# Design review: a minibinder against an Lrp/AsnC family regulator

The binder covers a strand surface and neighbouring loops on an Lrp/AsnC family transcriptional regulator from the TACK group. The surface mixes hydrophobic and aromatic side chains with charged ones and exposed backbone.

Target sequence: METGYILFSLKPGQKKDFILRIRKVKHVKEARLVLGNWDAIAKVEAEDVKELEKVFFNNIDKIPGLASSRLYIKACPRTRK

Starting binder, 71 residues: SLEELRAQVRLHLEIIFGEEVADEPLARVAEEGGTRESFERMLRFVKENASPDRAEVVSNLEAMINSYFSQ

In silico complex, binder last:
Amino acid sequence: METGYILFSLKPGQKKDFILRIRKVKHVKEARLVLGNWDAIAKVEAEDVKELEKVFFNNIDKIPGLASSRLYIKACPRTRK
Amino acid sequence: SLEELRAQVRLHLEIIFGEEVADEPLARVAEEGGTRESFERMLRFVKENASPDRAEVVSNLEAMINSYFSQ
């Protein structure tokens, strides 16, 4: 079971429709409009990282109103140099 | 609303620290009454303890809190 978070920037006037649509996506456990530099966050859960990325690129990335997005995968200890 | 702010903050803290740890800073804010000062103390803790690869998320968290209390 892997958890990911997606931050969204949305086109003007698209916030309400976007949030309603993303809440209907099967793997989305929670989605909220937020204040600040981003417009929304979604929490997604999938069986593994591969499925999580599939949801992001195939289902969520196609929702109308999306201007940009960023995926954060649940922190695992990873060594980066 | 404050409830909505807390939910938004929780999601940011989950990204920054992980799902299991996010409740601790937020519980502290609730104990302190959910004031601007309590969220600012939380932000100080977050800035001191977050990994640099989460800096954008920390910046958005700060912007969100500032936006809420500027209204």
């Amino acid at each position: 079971m892997e958890t990911g978070y997606i931050l969204f920037s949305l086109k003007p006037g698209q916030k309400k429709d976007f949030i309603l649509r993303i809440r209907k996506v099967k793997h989305v456990k929670e989605a909220r409009l937020v204040l600040g530099n981003w417009d929304a966050i979604a929490k997604v859960e999938a069986e593994d990282v591969k499925e999580l990325e599939k949801v992001f690129f195939n289902n969520i990335d196609k929702i109308p109103g999306l201007a940009s997005s960023r995926l954060y995968i649940k922190a695992c200890p990873r060594t980066r140099k | 609303s404050l409830e909505e702010l807390r939910a938004q903050v929780r999601l940011h803290l989950e990204i920054i620290f992980g799902e299991e740890v996010a409740d601790e800073p937020l519980a502290r804010v609730a104990e302190e009454g959910g004031t601007r000062e309590s969220f600012e103390r939380m932000l100080r803790f977050v800035k001191e303890n977050a990994s640099p690869d989460r800096a954008e998320v920390v910046s958005n968290l700060e912007a969100m809190i500032n936006s809420y209390f500027s209204q």

Binder helix 1 crosses the target's strands near Tyr5, Glu30, Arg32, Ile41 and Lys43. Helix 4 runs past the target's Tyr72 and its loop from Leu35 to Trp38. All structures and outcomes here are computed, not measured. Each variant is compared with the template, the best design up to that point.

## Q8N

Binder Gln8 hydrogen-bonds to the backbone of target Leu33 and Leu35 and rests against Val34. Shortening it to asparagine leaves predicted binding about the same, and the template stays. Asn8 keeps the Leu33 bond and the Val34 contact and meets target Arg32, which may offset the lost Leu35 bond.

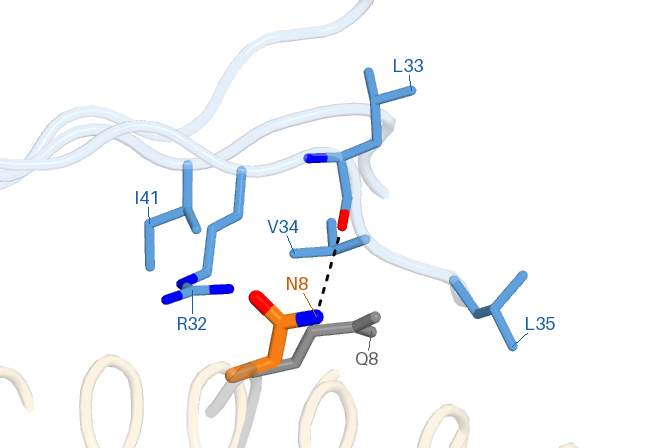
Q8N near target Arg32, Leu33, Val34 and Leu35, with the old side chain gray, the new one orange and target residues blue. Each close-up shows one of several predicted models, with close polar atoms joined by dashes; the discussion ignores those that don't recur across predictions.

## H12E/V57Y

Binder His12 lies against target Val34 and Ile41, and Val57 against target Tyr72. The pair is predicted to impair binding severely, and no reliable complex emerges. A charge beside hydrophobic residues or a bulky ring crowding Tyr72 could each be responsible.

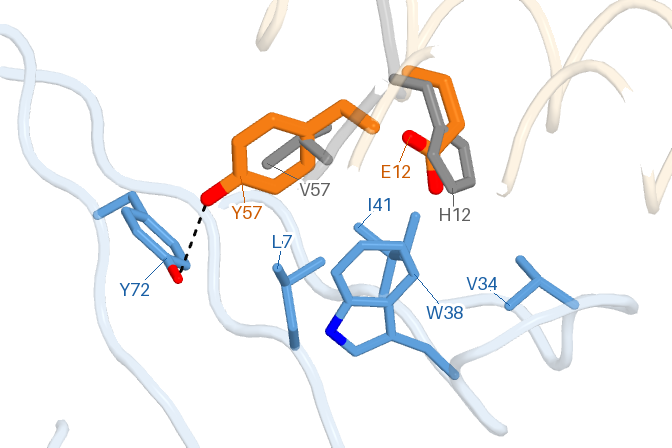
H12E and V57Y with target Val34, Ile41 and Tyr72.

## E56L/S67T

Binder Glu56 forms a salt bridge with target Arg70 and a hydrogen bond with Tyr72, while Ser67 only grazes target Leu35. These mutations are predicted to be harmless but are not kept. Leu56 lies against Arg70 and Thr67 against Leu35, so nonpolar contact may compensate for the lost polar bonds.

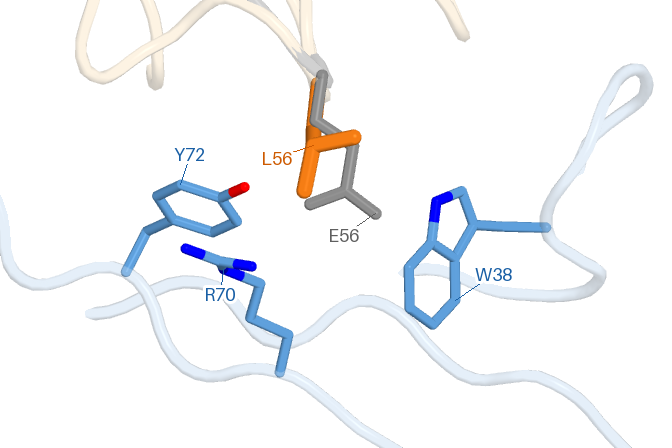
E56L with target Trp38, Arg70 and Tyr72.

## L11E/Y68E

Binder Leu11 sits among target Glu30, Arg32 and Ile41, and Tyr68 touches target Leu35. With glutamate at both positions, predicted binding is far weaker and the binder's placement is uncertain. Both mutations put charge against a hydrophobic partner, and Glu11 might also repel target Glu30, but their effects cannot be separated.

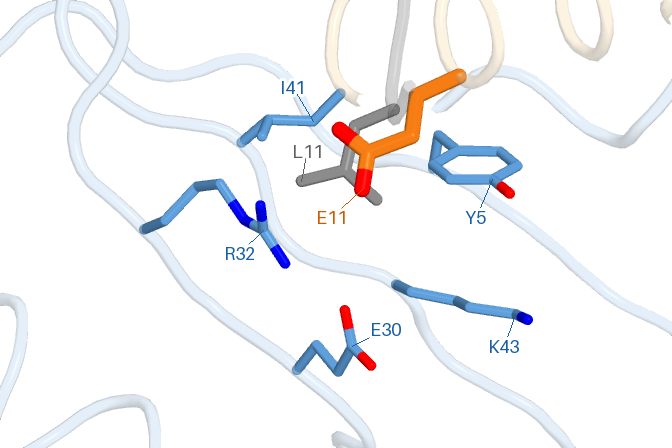
L11E with target Glu30, Arg32, Ile41 and Lys43.

## Q8D

Aspartate replaces binder Gln8, the partner of the target backbone at Leu33 and Leu35. The modelled interaction gets weaker. Asp8 gains a salt bridge with target Arg32 but bonds to neither backbone site. Since the similarly sized asparagine is tolerated, the likely problem is that a carboxylate cannot donate a hydrogen bond as an amide can.

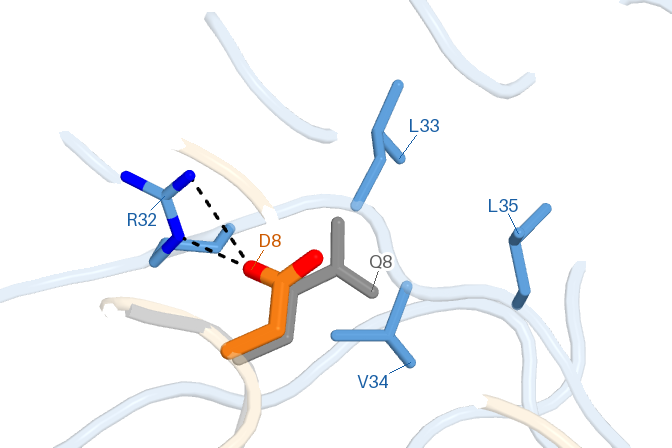
Q8D with target Arg32, Leu33, Val34 and Leu35.

## E14D

Binder Glu14 lies against target Tyr5, hydrogen-bonds to it and forms a salt bridge with Lys43. Shortening it is predicted to impair binding. Asp14 still touches Tyr5 but loses both polar links, and binder Glu19 bonds to Tyr5 instead. The charge is unchanged, so reach appears to matter.

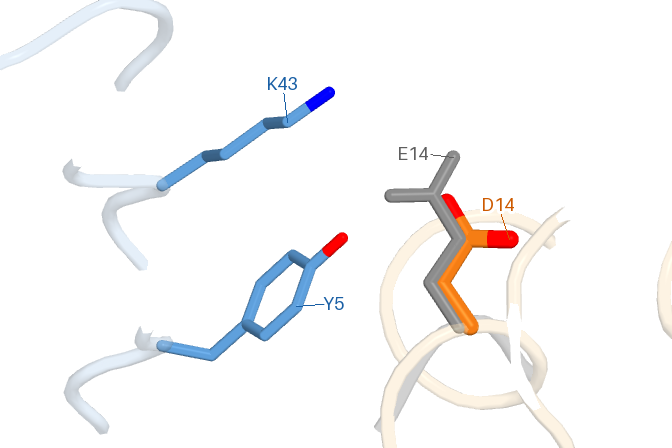
E14D with target Tyr5 and Lys43.

## H12V/E19M

Binder His12 contacts target Val34 and Ile41, while Glu19 pairs with target Lys43 but sits near the like-charged Glu45. Predicted binding hardly changes, and the template stands. Val12 only brushes Ile41, and Met19 settles against target Thr3. Losing the salt bridge may be balanced by relief from repulsion, and neither original residue seems essential.

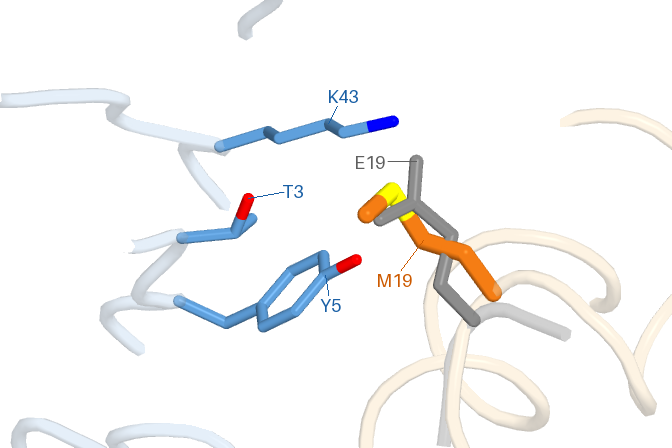
E19M with target Thr3, Tyr5 and Lys43.

## S67Q

Binder Ser67, on helix 4, makes only marginal contact with target Leu35. Glutamine here is predicted to improve binding, and this variant becomes the template. Gln67 lies along Leu35 and hydrogen-bonds to the backbone of target Gly36. Its length probably brings the amide within reach of the loop, a gain that comes even as binder His12 loses its contacts.

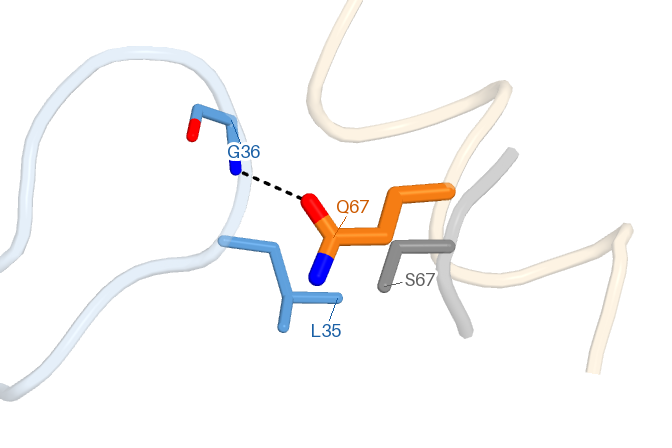
S67Q with target Leu35 and Gly36.

## I15W/Y68W

Binder Ile15 touches target Tyr5 and Tyr72, and Tyr68 rests on target Leu35. Tryptophan at both positions is predicted to be very harmful, leaving no dependable binding arrangement. A large ring may not fit by the two target tyrosines, although Trp68 could also contribute.

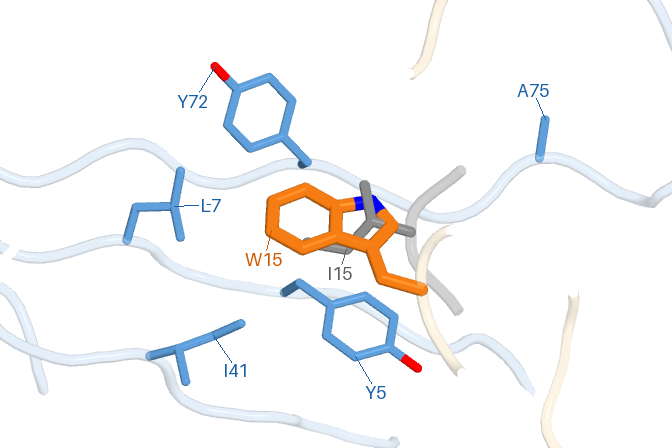
I15W with target Tyr5, Leu7, Ile41 and Tyr72.

## N60Q

In the template, binder Asn60 hydrogen-bonds to the backbone of target Asn37 and touches Trp38. With glutamine, predicted binding is stronger, and the mutation joins S67Q in the template. Gln60 bonds to the backbone of target Leu35, Asn37 and Trp38 and fits against Gly36 and Trp38. Binder Arg54 also gains a bond to the backbone of target Ile73. The extra methylene seems to set the amide deeper into the loop.

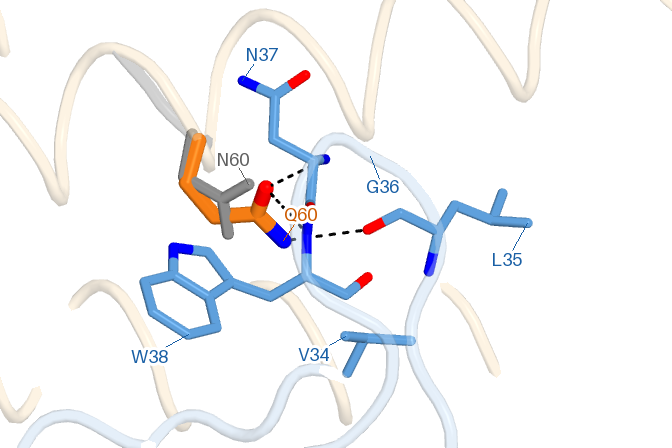
N60Q with the target loop from Val34 to Trp38.

## Q60M

Methionine replaces binder Gln60, which bonds to the target backbone at Leu35, Asn37 and Trp38. The modelled interaction gets much weaker. Met60 contacts target Leu7 and Trp38, but the loop hydrogen bonds vanish, as does the link from binder Arg54 to target Ile73. Methionine has similar length, which suggests that the amide is what this site needs.

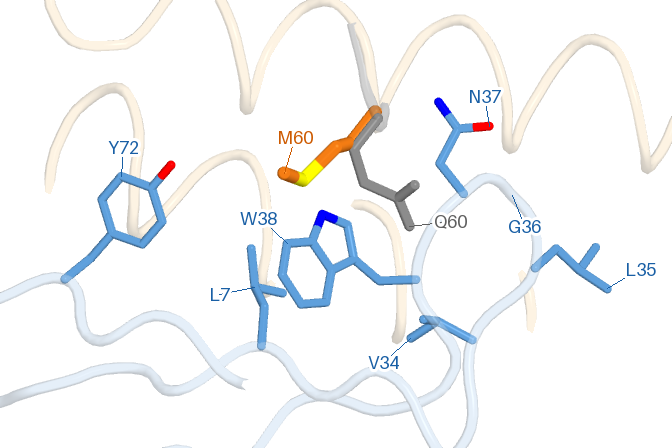
Q60M with target Leu7 and the loop from Val34 to Trp38.

## E20Q/Q60H

Binder Glu20 has no lasting contact with the target, whereas Gln60 engages the loop backbone. Together these mutations are predicted to be harmful. Gln20 remains out of contact, and His60 touches and hydrogen-bonds to target Trp38 but lacks the backbone bonds. A rigid ring probably cannot reproduce the amide's geometry, though this variant does not isolate it.

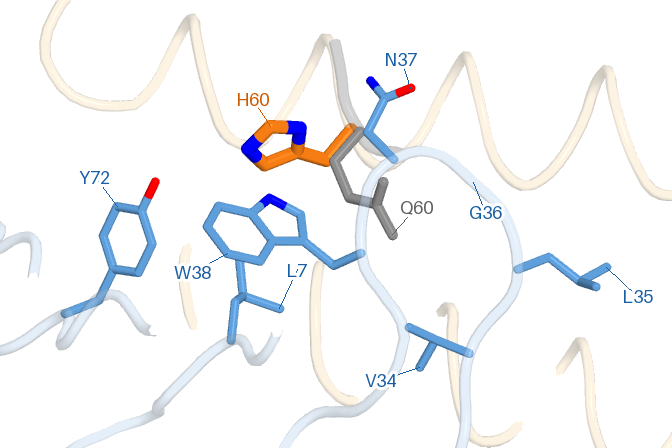
Q60H with target Leu35, Gly36, Asn37 and Trp38.

## Y68Q

Binder Tyr68 leans on target Leu35. Exchanging it for glutamine has little effect on predicted binding, so the template is retained. Gln68 also touches Leu35, suggesting that a ring is unnecessary. Elsewhere, binder Glu4 gains a salt bridge with target Arg32, while binder Gln8 and Arg54 lose bonds to the target backbone.

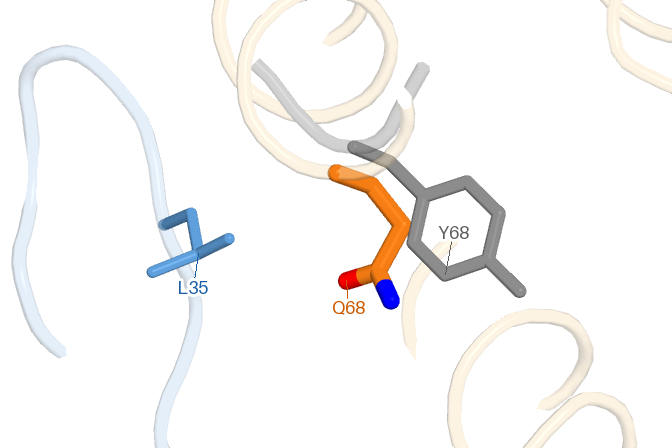
Y68Q with target Leu35.

## A63Q/M64P

Binder Ala63 just skirts target Gly36 and Asn37, and Met64 contacts target Leu35. Predicted binding is far weaker for this pair. Gln63 makes new hydrogen bonds to Asn37 and Pro64 still touches Leu35, but binder Gln60 loses its bond to Leu35 and its contact with Gly36. Proline may distort helix 4, or Gln63 may crowd the loop.

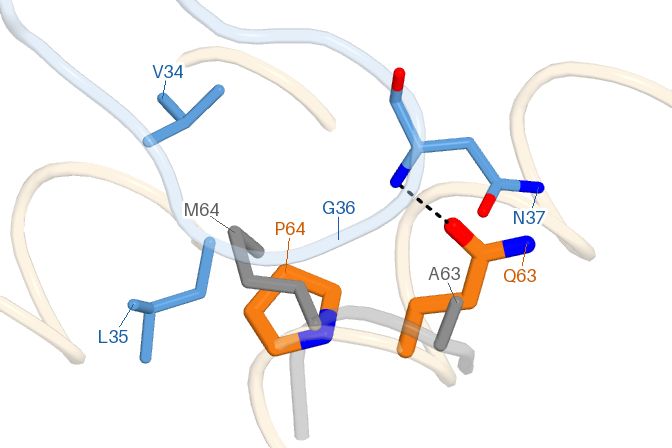
A63Q and M64P with target Leu35, Gly36 and Asn37.

## I15V

Binder Ile15, which meets target Tyr5 and Tyr72, is trimmed to valine. The mutation is predicted to be harmless, with no gain, and is not adopted. Val15 reaches both rings, so a smaller branched side chain appears sufficient.

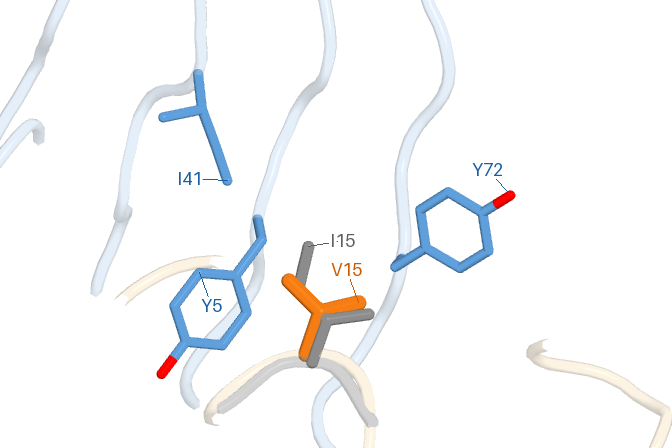
I15V with target Tyr5, Ile41 and Tyr72.

## L11Y/E20K

In the template, binder Leu11 nestles among target Glu30, Arg32, Ile41 and Lys43, while Glu20 has no steady partner on the target. The modelled interaction gets far weaker. Tyr11 hydrogen-bonds to Glu30, but binder Arg10 loses its salt bridge to that residue and binder Ala7 leaves Arg32. The larger ring may displace helix 1. Lys20 makes no steady contact, though its reversed charge could matter.

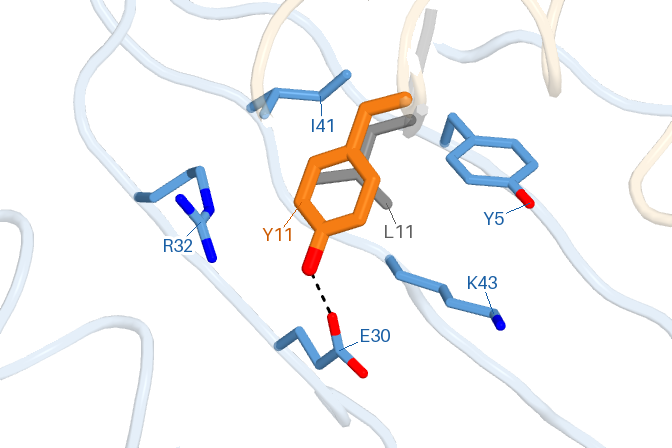
L11Y with target Glu30, Arg32, Ile41 and Lys43.

## E14I

Isoleucine replaces binder Glu14, the polar partner of target Tyr5 and Lys43. This is predicted to impair binding greatly, and no trustworthy complex is found. Isoleucine can neither hydrogen-bond through its side chain nor balance the lysine's charge. Together with E14D, this suggests that the site needs both a carboxylate and enough length.

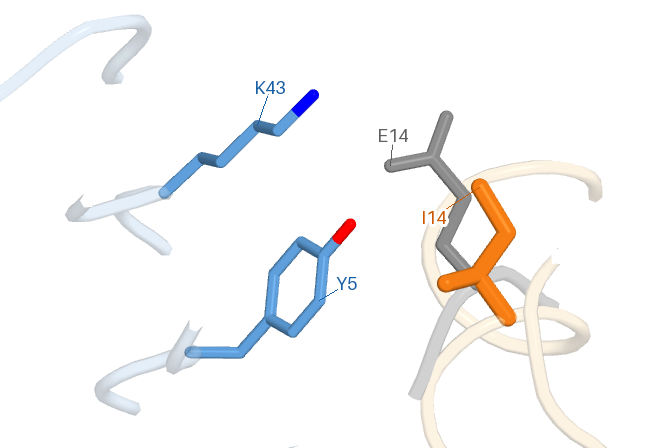
E14I with target Tyr5 and Lys43.

## A7L/P25L

Binder Ala7 touches target Arg32, and Pro25, in helix 2, has no stable target contact. The two leucines are predicted to be helpful and are carried forward. Binder Leu7 contacts the same arginine, while Leu25 stays off the target, so the contacts do not explain the gain. Leu7 may cover more of the arginine's aliphatic stem, or removing proline may steady helix 2.

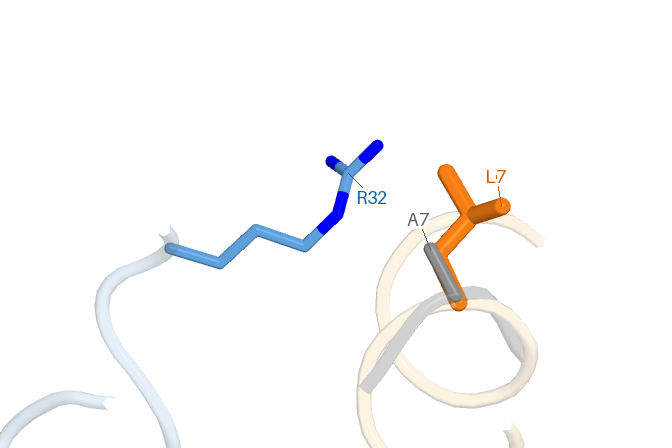
A7L with target Arg32.

## The final design

The best design carries A7L/P25L/N60Q/S67Q. Its predicted binding is much stronger than that of the starting design, and its interface is modelled with confidence.

Final sequence: SLEELRLQVRLHLEIIFGEEVADELLARVAEEGGTRESFERMLRFVKENASPDRAEVVSQLEAMINQYFSQ

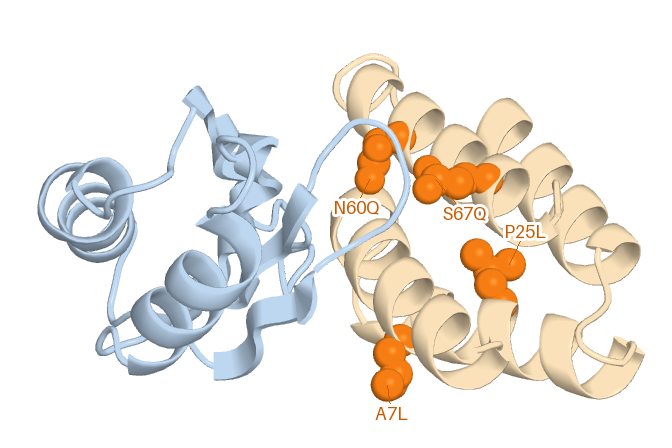
The final complex, with the target pale blue, the binder pale orange and the side chains that differ from the start as orange spheres.

## What this target wants

The predictions favor long amide side chains that reach the backbone of the target loop from Leu35 to Trp38. Glutamine at binder positions 60 and 67 gives the clearest gains, and an amide at position 8 suits the nearby backbone better than aspartate does. On the strands, they favor glutamate at binder position 14, facing target Tyr5 and Lys43.

Moderately sized hydrophobic residues suit the surrounding contacts: leucine at binder position 11 over target Ile41, isoleucine or valine at 15 by Tyr5 and Tyr72, and possibly leucine at 7 against Arg32. Binder positions 12, 19, 56 and 68 accept some substitutions with little change in predicted binding.

The predictions argue against shortening binder Glu14 or making either Glu14 or Gln60 nonpolar. With less certainty, because these mutations come in pairs, they also disfavor new acidic residues against hydrophobic patches, large rings at binder positions 11, 15 and 57, and proline within helix 4.